Biochemist: The target is the putative HNH nuclease YajD from Oscillospiraceae: MKRFCAVCGRVHTGHCKAGYAEKQRNSQADKFRNTQAWKRTARLILERDKHCCRVCLARGLIVNRGLSVHHIIPLAEDFDLRVEETNLITLCRHCHERAERGAISREKLRALAGRNAVLS

The starting nanobody, numbered sequentially: DVQLVESGGGLVNPGGSLRLSCAASGRTISDQAMGWFRQAPGKEREFVVAISSDGRTNDAVSLEGRFTISRDNAKNTVYLQINSLRPEDTAVYYCASAKRGFLLTRDNEDLIDYWGQGTLVTVSS

The predicted pose of the binder on its target:
Amino acid sequence: MKRFCAVCGRVHTGHCKAGYAEKQRNSQADKFRNTQAWKRTARLILERDKHCCRVCLARGLIVNRGLSVHHIIPLAEDFDLRVEETNLITLCRHCHERAERGAISREKLRALAGRNAVLS
Amino acid sequence: DVQLVESGGGLVNPGGSLRLSCAASGRTISDQAMGWFRQAPGKEREFVVAISSDGRTNDAVSLEGRFTISRDNAKNTVYLQINSLRPEDTAVYYCASAKRGFLLTRDNEDLIDYWGQGTLVTVSS
Repeated sequence: MKRFCAVCGRVHTGHCKAGYAEKQRNSQADKFRNTQAWKRTARLILERDKHCCRVCLARGLIVNRGLSVHHIIPLAEDFDLRVEETNLITLCRHCHERAERGAISREKLRALAGRNAVLS
Repeated sequence: DVQLVESGGGLVNPGGSLRLSCAASGRTISDQAMGWFRQAPGKEREFVVAISSDGRTNDAVSLEGRFTISRDNAKNTVYLQINSLRPEDTAVYYCASAKRGFLLTRDNEDLIDYWGQGTLVTVSS
């Protein structure tokens, strides 16, 4: 029995497969962020980044408060990169907000996260 | 033909120290996270300690800091210094390398691309 689905905007039977798949990807990301595995990973990235915002440091400023570790490519886009070092960067609140809205390119963020960021 | 070859295992007295070596061939390990695991008789293999390409380390908290990893990229070699040895440290010790670009912690053994054959450490009672 087919019915209009308000989630995906299509007519189908049963639960919405399109909305279900997206919900599963978002749930997987939420579950990972709550794990001890993430907390251990974040600590290693904070140590790599000298407990400083890497964007601010590149501008000659030391900002060591309000820090969080940011996934450059979001977990919902590519969960396999959840612990890949150049996909992770320490940012202050301001730079984190800029990164999330795209005001700092992914390429620049990955360069700052990588070993080559200092040399290039 | 990547190989990781451990050496330095043997019989030691309780309270003693031992240094294991892991020589890599077929690849340069300077840009890889490296780690040590161990497997005691009748038990599952467990994480001991790991080191990132830039020298950051993490270890199993239960080992109380008695296990120290280091690397010598010029020799393409990783070391495990084991101090204050106890009978429960008796195990086969394995060197491992993580996939390029990934951190190695106790939570992501599935990201290991190469394992050594192991070296036996026996702590007498």

Structural biologist: All structures and binding effects here are computed predictions, not experimental findings.

Biochemist: In the first trial, are binder edits aspartate 31 to threonine and arginine 56 to tryptophan bad news for binding?

Structural biologist: Yes, predicted binding suffers badly. In the starting design, our reference, CDR1's Asp31 has no stable contact. CDR2's Arg56 salt-bridges target Glu85, hydrogen-bonds to Leu44's backbone and rests against Glu47 and Arg48. Tryptophan cannot supply that charge, but the variant has no reliable pose, leaving the cause uncertain.

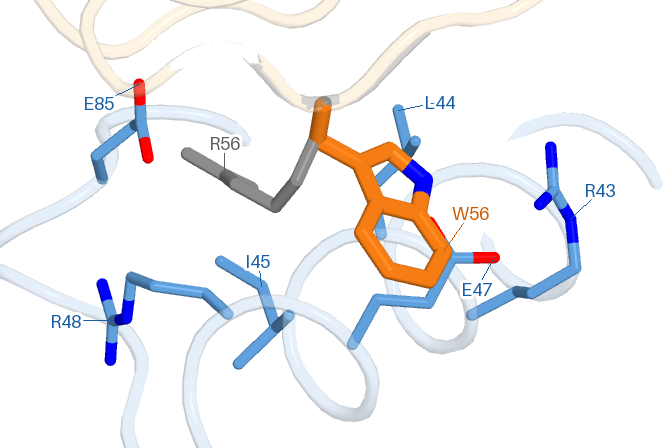
Arginine 56 to tryptophan, overlaid on the reference pose near target Leu44, Arg48 and Glu85, with the old side chain gray, the new orange and target residues blue. Each close-up shows one of several predicted models, with close polar atoms joined by dashes; some don't hold up in repeat predictions, and the text doesn't count them.

Biochemist: What happens with arginine 56 to tryptophan and threonine 105 to valine?

Structural biologist: Binding likely drops sharply, and the pose is unresolved. CDR3's Thr105 only grazes target Leu44 in the reference, so I suspect the lost Arg56 salt bridge matters more in this setting.

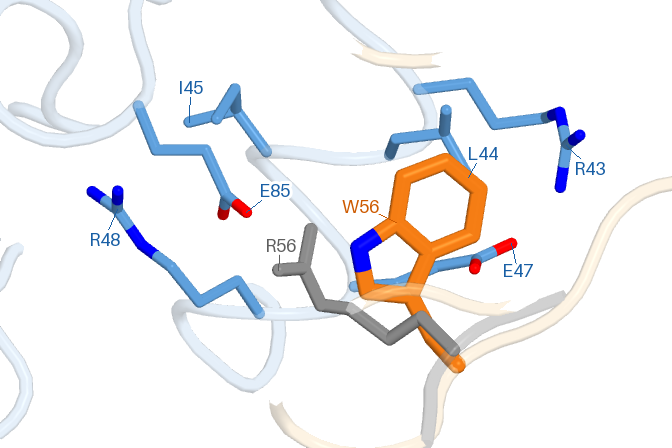
Arginine 56 to tryptophan, overlaid on the reference pose beside target Leu44, Glu47 and Glu85.

Biochemist: Do phenylalanine 102 to tyrosine, leucine 103 to isoleucine and aspartate 107 to methionine help or hurt?

Structural biologist: They hurt greatly in the prediction, leaving no trustworthy pose. All lie in CDR3. Phe102 rests on target Val83 and Glu84. Leu103 nestles against Leu44, Ile45 and Glu85, with a backbone hydrogen bond to Val83. Asp107 contacts Ala37 and salt-bridges Arg40. Isoleucine's different branching or methionine's lack of charge could be responsible.

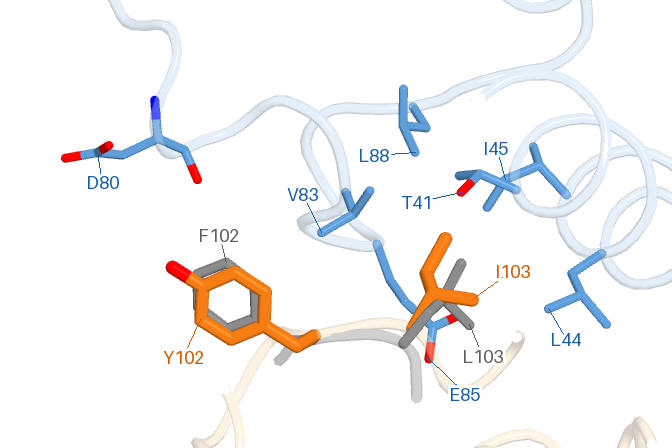
Leucine 103 to isoleucine and phenylalanine 102 to tyrosine, overlaid on the reference pose near target Leu44, Ile45 and Val83.

Biochemist: Choose a label for aspartate 31 to asparagine, arginine 106 to leucine and asparagine 108 to valine: beneficial, detrimental or neutral.

Structural biologist: Strongly detrimental, as modelled. In CDR3, Arg106 lies against target Arg40 despite their matching charges, while Asn108 brushes Val83. Removing that repulsion sounds helpful, yet the variant finds no convincing placement. The contacts don't explain why.

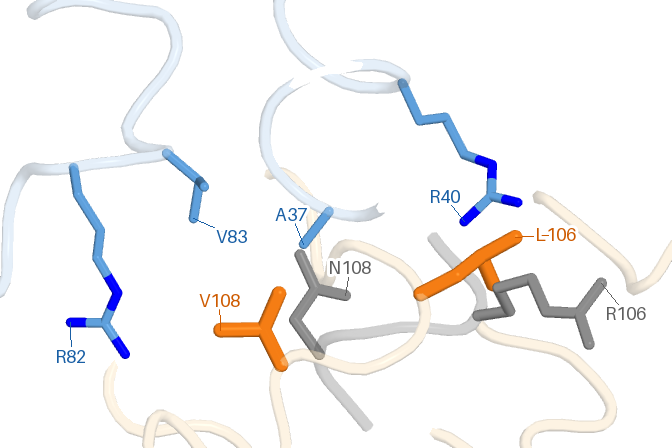
Asparagine 108 to valine and arginine 106 to leucine, with target Arg40 and Val83.

Biochemist: Do arginine 56 to alanine, glycine 101 to alanine and aspartate 107 to leucine improve recognition?

Structural biologist: No, predicted recognition worsens, and the pose is uncertain. The edits remove the charges that pair with target Glu85 and Arg40. They also add a methyl group at CDR3's Gly101, whose backbone hydrogen-bonds to Glu85's backbone. Any of these could contribute.

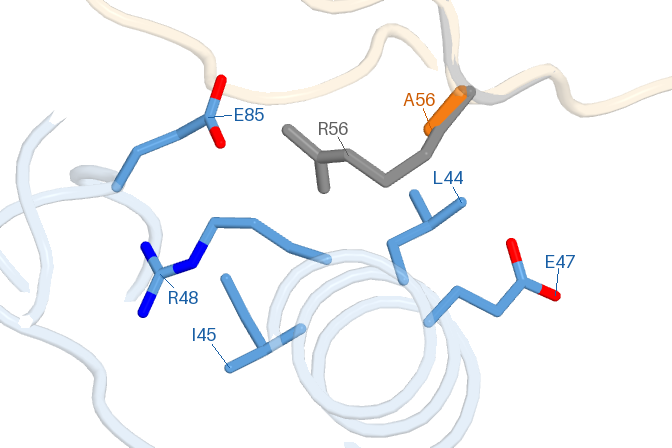
Arginine 56 to alanine, overlaid on the reference pose near target Leu44, Arg48 and Glu85.

Biochemist: With aspartate 54 to leucine, arginine 56 to tryptophan and phenylalanine 102 to histidine, is affinity gained or lost?

Structural biologist: Predicted affinity is gained, and this becomes the reference. CDR2's Asp54 only skimmed target Arg48, whereas Leu54 sits against Glu85. Trp56 gives up arginine's polar bonds but lies against Arg48. His102 keeps the Val83 contact, leaves Glu84 and hydrogen-bonds to Asp80's backbone.

Elsewhere, binder Ser52 gains a hydrogen bond to Glu85, Thr105 reaches Arg40 and Asp107 reaches Gln36, while Leu103 leaves Leu44. Perhaps losing Arg56 is tolerable once acidic Asp54 no longer sits near acidic Glu85, though no trial isolates that.

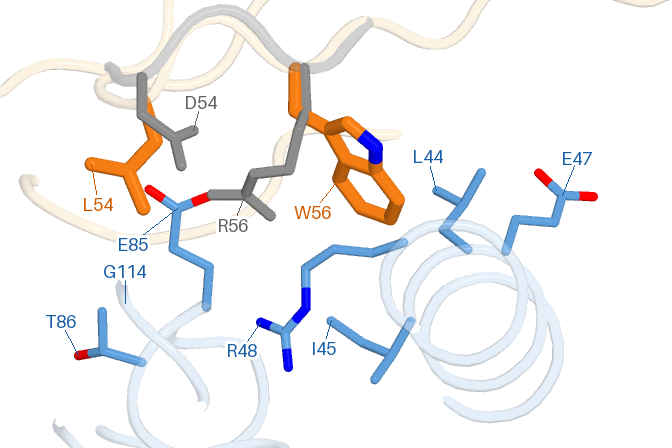
Arginine 56 to tryptophan and aspartate 54 to leucine near target Arg48 and Glu85, with the old binder overlaid on the new pose.

Biochemist: Are leucine 54 to glutamine and aspartate 107 to tryptophan bad news?

Structural biologist: Yes, computed binding suffers severely, with no dependable pose. Glutamine makes the side chain against target Glu85 polar. Tryptophan puts a bulky, uncharged ring where Asp107 meets Gln36, Ala37 and Arg40, probably a poor substitute for a salt bridge.

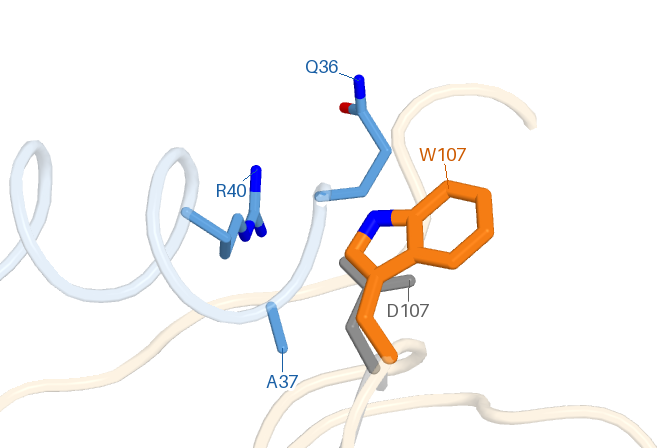
Aspartate 107 to tryptophan beside target Gln36, Ala37 and Arg40.

Biochemist: What happens with asparagine 58 to phenylalanine and arginine 106 to phenylalanine?

Structural biologist: Binding likely falls steeply. In the reference, CDR2's Asn58 touches target Leu44 and Arg106 touches Arg40. Aromatic rings could suit either partner in principle, but no credible complex emerges. They may simply not fit.

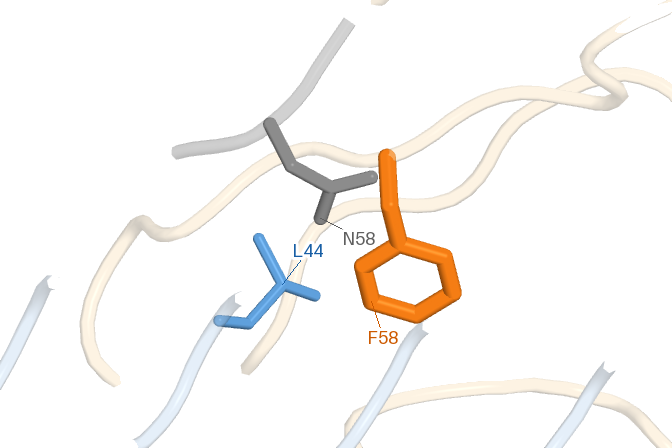
Asparagine 58 to phenylalanine beside target Leu44.

Biochemist: Do glycine 101 to histidine and aspartate 107 to serine help or hurt?

Structural biologist: They are predicted to hurt. His101 leans on target Glu84 but loses glycine's backbone bond to Glu85. Ser107 still touches Gln36 and Ala37, but offers Arg40 a hydrogen bond in place of a salt bridge. Both look like weaker attachments, though their effects can't be separated.

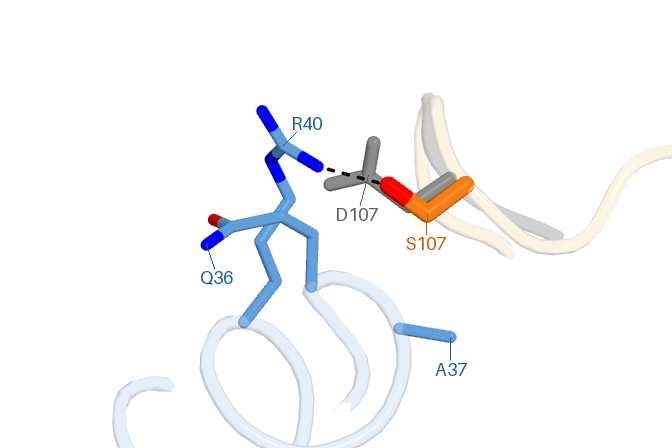
Aspartate 107 to serine with target Gln36, Ala37 and Arg40.

Biochemist: How would you label glycine 101 to aspartate, leucine 103 to glycine and asparagine 108 to tryptophan?

Structural biologist: Highly detrimental in the model, with no settled pose. Aspartate brings negative charge near target Glu84 and Glu85, and glycine removes the leucine side chain against Ile45. Tryptophan adds bulk where Asn108 skims Ala37, Thr41 and Val83. Each is a plausible cause.

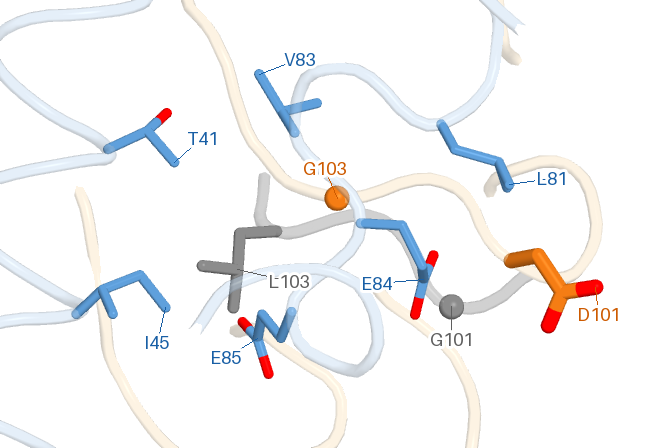
Leucine 103 to glycine and glycine 101 to aspartate near target Ile45, Glu84 and Glu85.

Biochemist: Do aspartate 31 to threonine, alanine 98 to glycine and threonine 105 to valine improve recognition?

Structural biologist: Yes, predicted recognition improves, giving a new reference. Neither position 31 nor CDR3's position 98 holds a lasting contact, before or after. Val105 keeps threonine's contact with target Arg40 and adds Ala37. Leu103 regains Leu44, while Asp107 loses Gln36. Swapping a hydroxyl for a methyl may suit this helical surface, but the credit belongs to the group. Thr31 and Val105 both appeared in earlier losing variants, so context evidently matters.

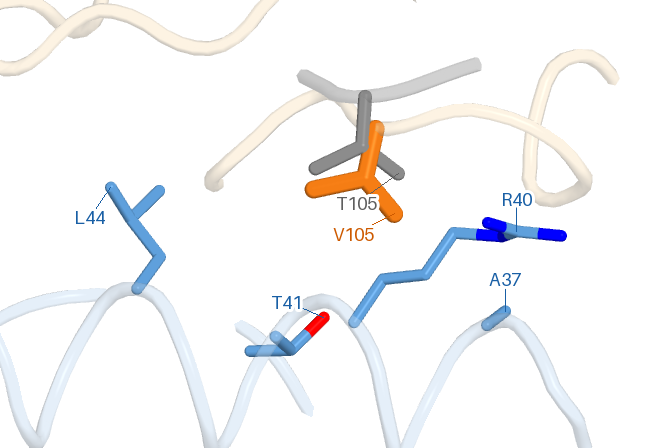
Threonine 105 to valine near target Ala37, Arg40 and Leu44.

Biochemist: With glycine 101 to arginine, leucine 103 to methionine and aspartate 107 to glutamine, is affinity gained or lost?

Structural biologist: Much predicted affinity is lost, along with a reliable pose. Arginine might complement the nearby target glutamates, but could crowd the backbone bond to Glu85. Methionine reshapes the contact with Leu44 and Ile45, and glutamine cannot salt-bridge Arg40.

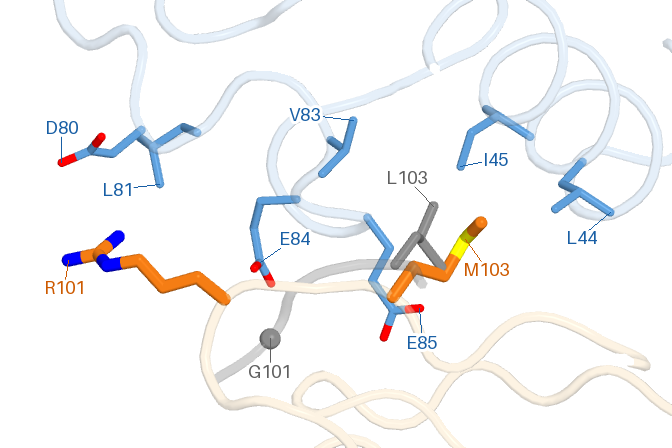
Leucine 103 to methionine and glycine 101 to arginine near target Leu44, Ile45 and Glu85.

Biochemist: Are serine 53 to alanine, arginine 106 to tyrosine and leucine 111 to threonine bad news?

Structural biologist: Yes, modelled binding suffers heavily, and placement is uncertain. Alanine lacks the hydroxyl of CDR2's Ser53, which hydrogen-bonds to target Glu85. CDR3's Leu111 only brushes Arg82 and Val83. Again, removing Arg106's charge beside Arg40 comes with a loss, though always alongside other edits.

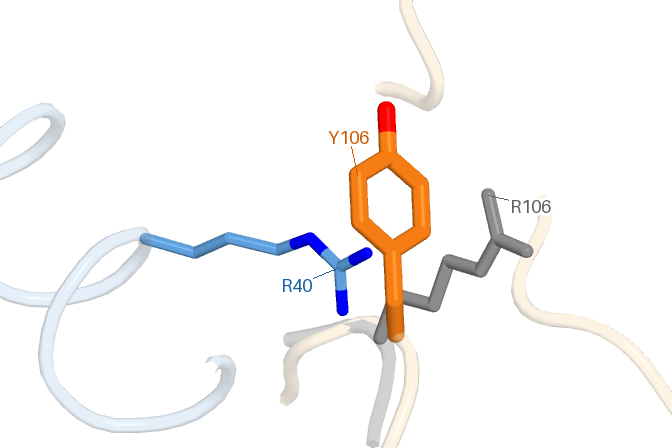
Arginine 106 to tyrosine beside target Arg40.

Biochemist: What happens with serine 53 to asparagine and glycine 101 to arginine?

Structural biologist: Binding likely plunges, with no well-defined pose. Both original residues hydrogen-bond to target Glu85, and both replacements are larger. I infer that there is little spare room around that glutamate.

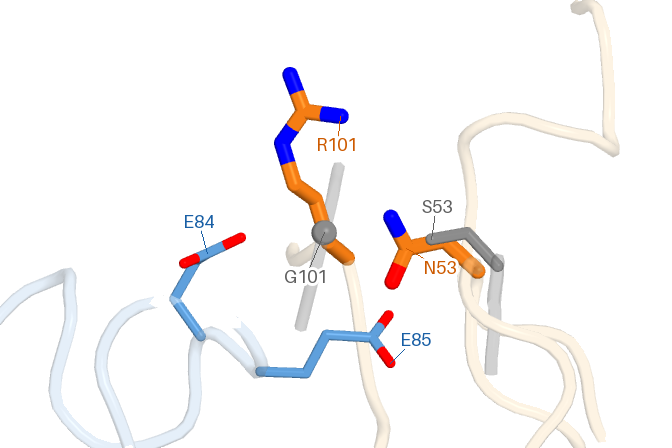
Glycine 101 to arginine and serine 53 to asparagine, overlaid on the reference pose beside target Glu84 and Glu85.

Biochemist: Do leucine 54 to glutamine, glycine 101 to serine and leucine 111 to arginine help or hurt?

Structural biologist: They are expected to hurt considerably, and the pose is unresolved. Gln54 and Ser101 both alter contacts with target Glu85, while Arg111 could bring positive charge near Arg82. Even small replacements for Gly101 accompany losses, suggesting that its minimal size or backbone flexibility matters.

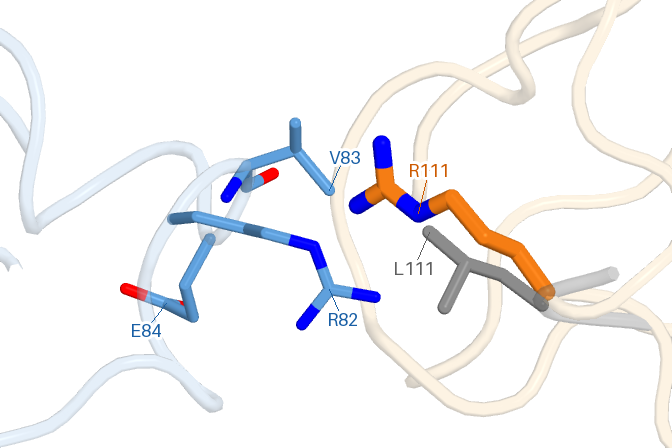
Leucine 111 to arginine, overlaid on the reference pose near target Arg82, Val83 and Glu84.

Biochemist: Which label fits glutamine 32 to tyrosine and threonine 57 to serine?

Structural biologist: Beneficial, by prediction, so this becomes the reference. CDR1's position 32 has no persistent contact either way, and CDR2's Ser57 grazes target Leu44 just as threonine did. Asn58 even loses its contact with Leu44. The contacts don't account for the gain.

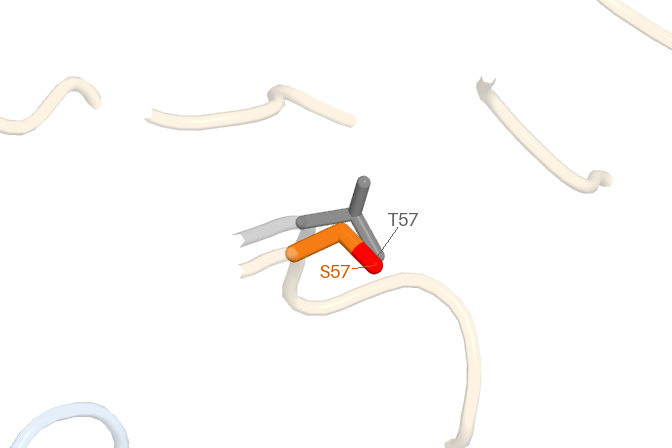
Threonine 57 to serine, with no target residue close enough to be drawn.

Biochemist: Which design is best overall?

Structural biologist: That last one, with a confidently modelled interface and far better predicted binding than the start. It carries forward Thr31, Tyr32, Leu54, Trp56, Ser57, Gly98, His102 and Val105.

Its sequence is: DVQLVESGGGLVNPGGSLRLSCAASGRTISTYAMGWFRQAPGKEREFVVAISSLGWSNDAVSLEGRFTISRDNAKNTVYLQINSLRPEDTAVYYCASGKRGHLLVRDNEDLIDYWGQGTLVTVSS

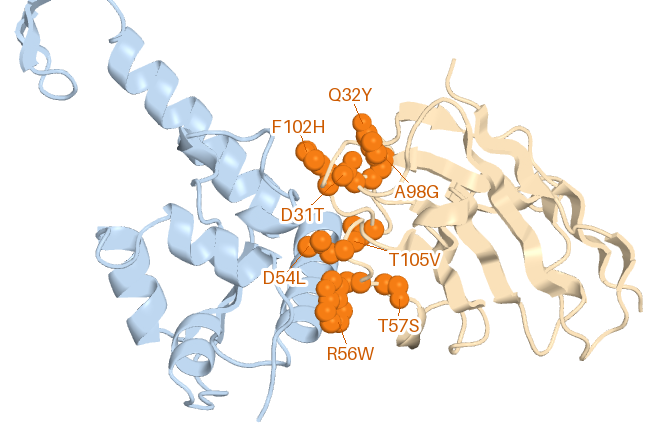
The whole final complex, with the target pale blue, the binder pale orange and side chains that differ from the start as orange spheres.

Biochemist: So what does this target want from a binder?

Structural biologist: The predictions favor surrounding target Glu85 with small hydrogen-bonding serines at binder positions 52 and 53, leucine at 54, and glycine at 101 for backbone pairing. They favor Leu103 against target Leu44 and Ile45, its backbone bonded to Val83, with His102's ring against Val83 and Glu84. Trp56 offers a broad surface to target Arg48, but is favored only alongside Leu54 and His102. On the helix bearing Ala37 and Arg40, they favor compact, nonpolar Val105 and negatively charged Asp107.

They disfavor combinations that enlarge Gly101, replace Ser53 or Leu103, make position 54 polar or remove Asp107's charge. Swapping Arg106 for a hydrophobic or aromatic residue also fares poorly, despite its apparent repulsion with Arg40. Because every trial combines edits, these preferences are inferred from groups of changes.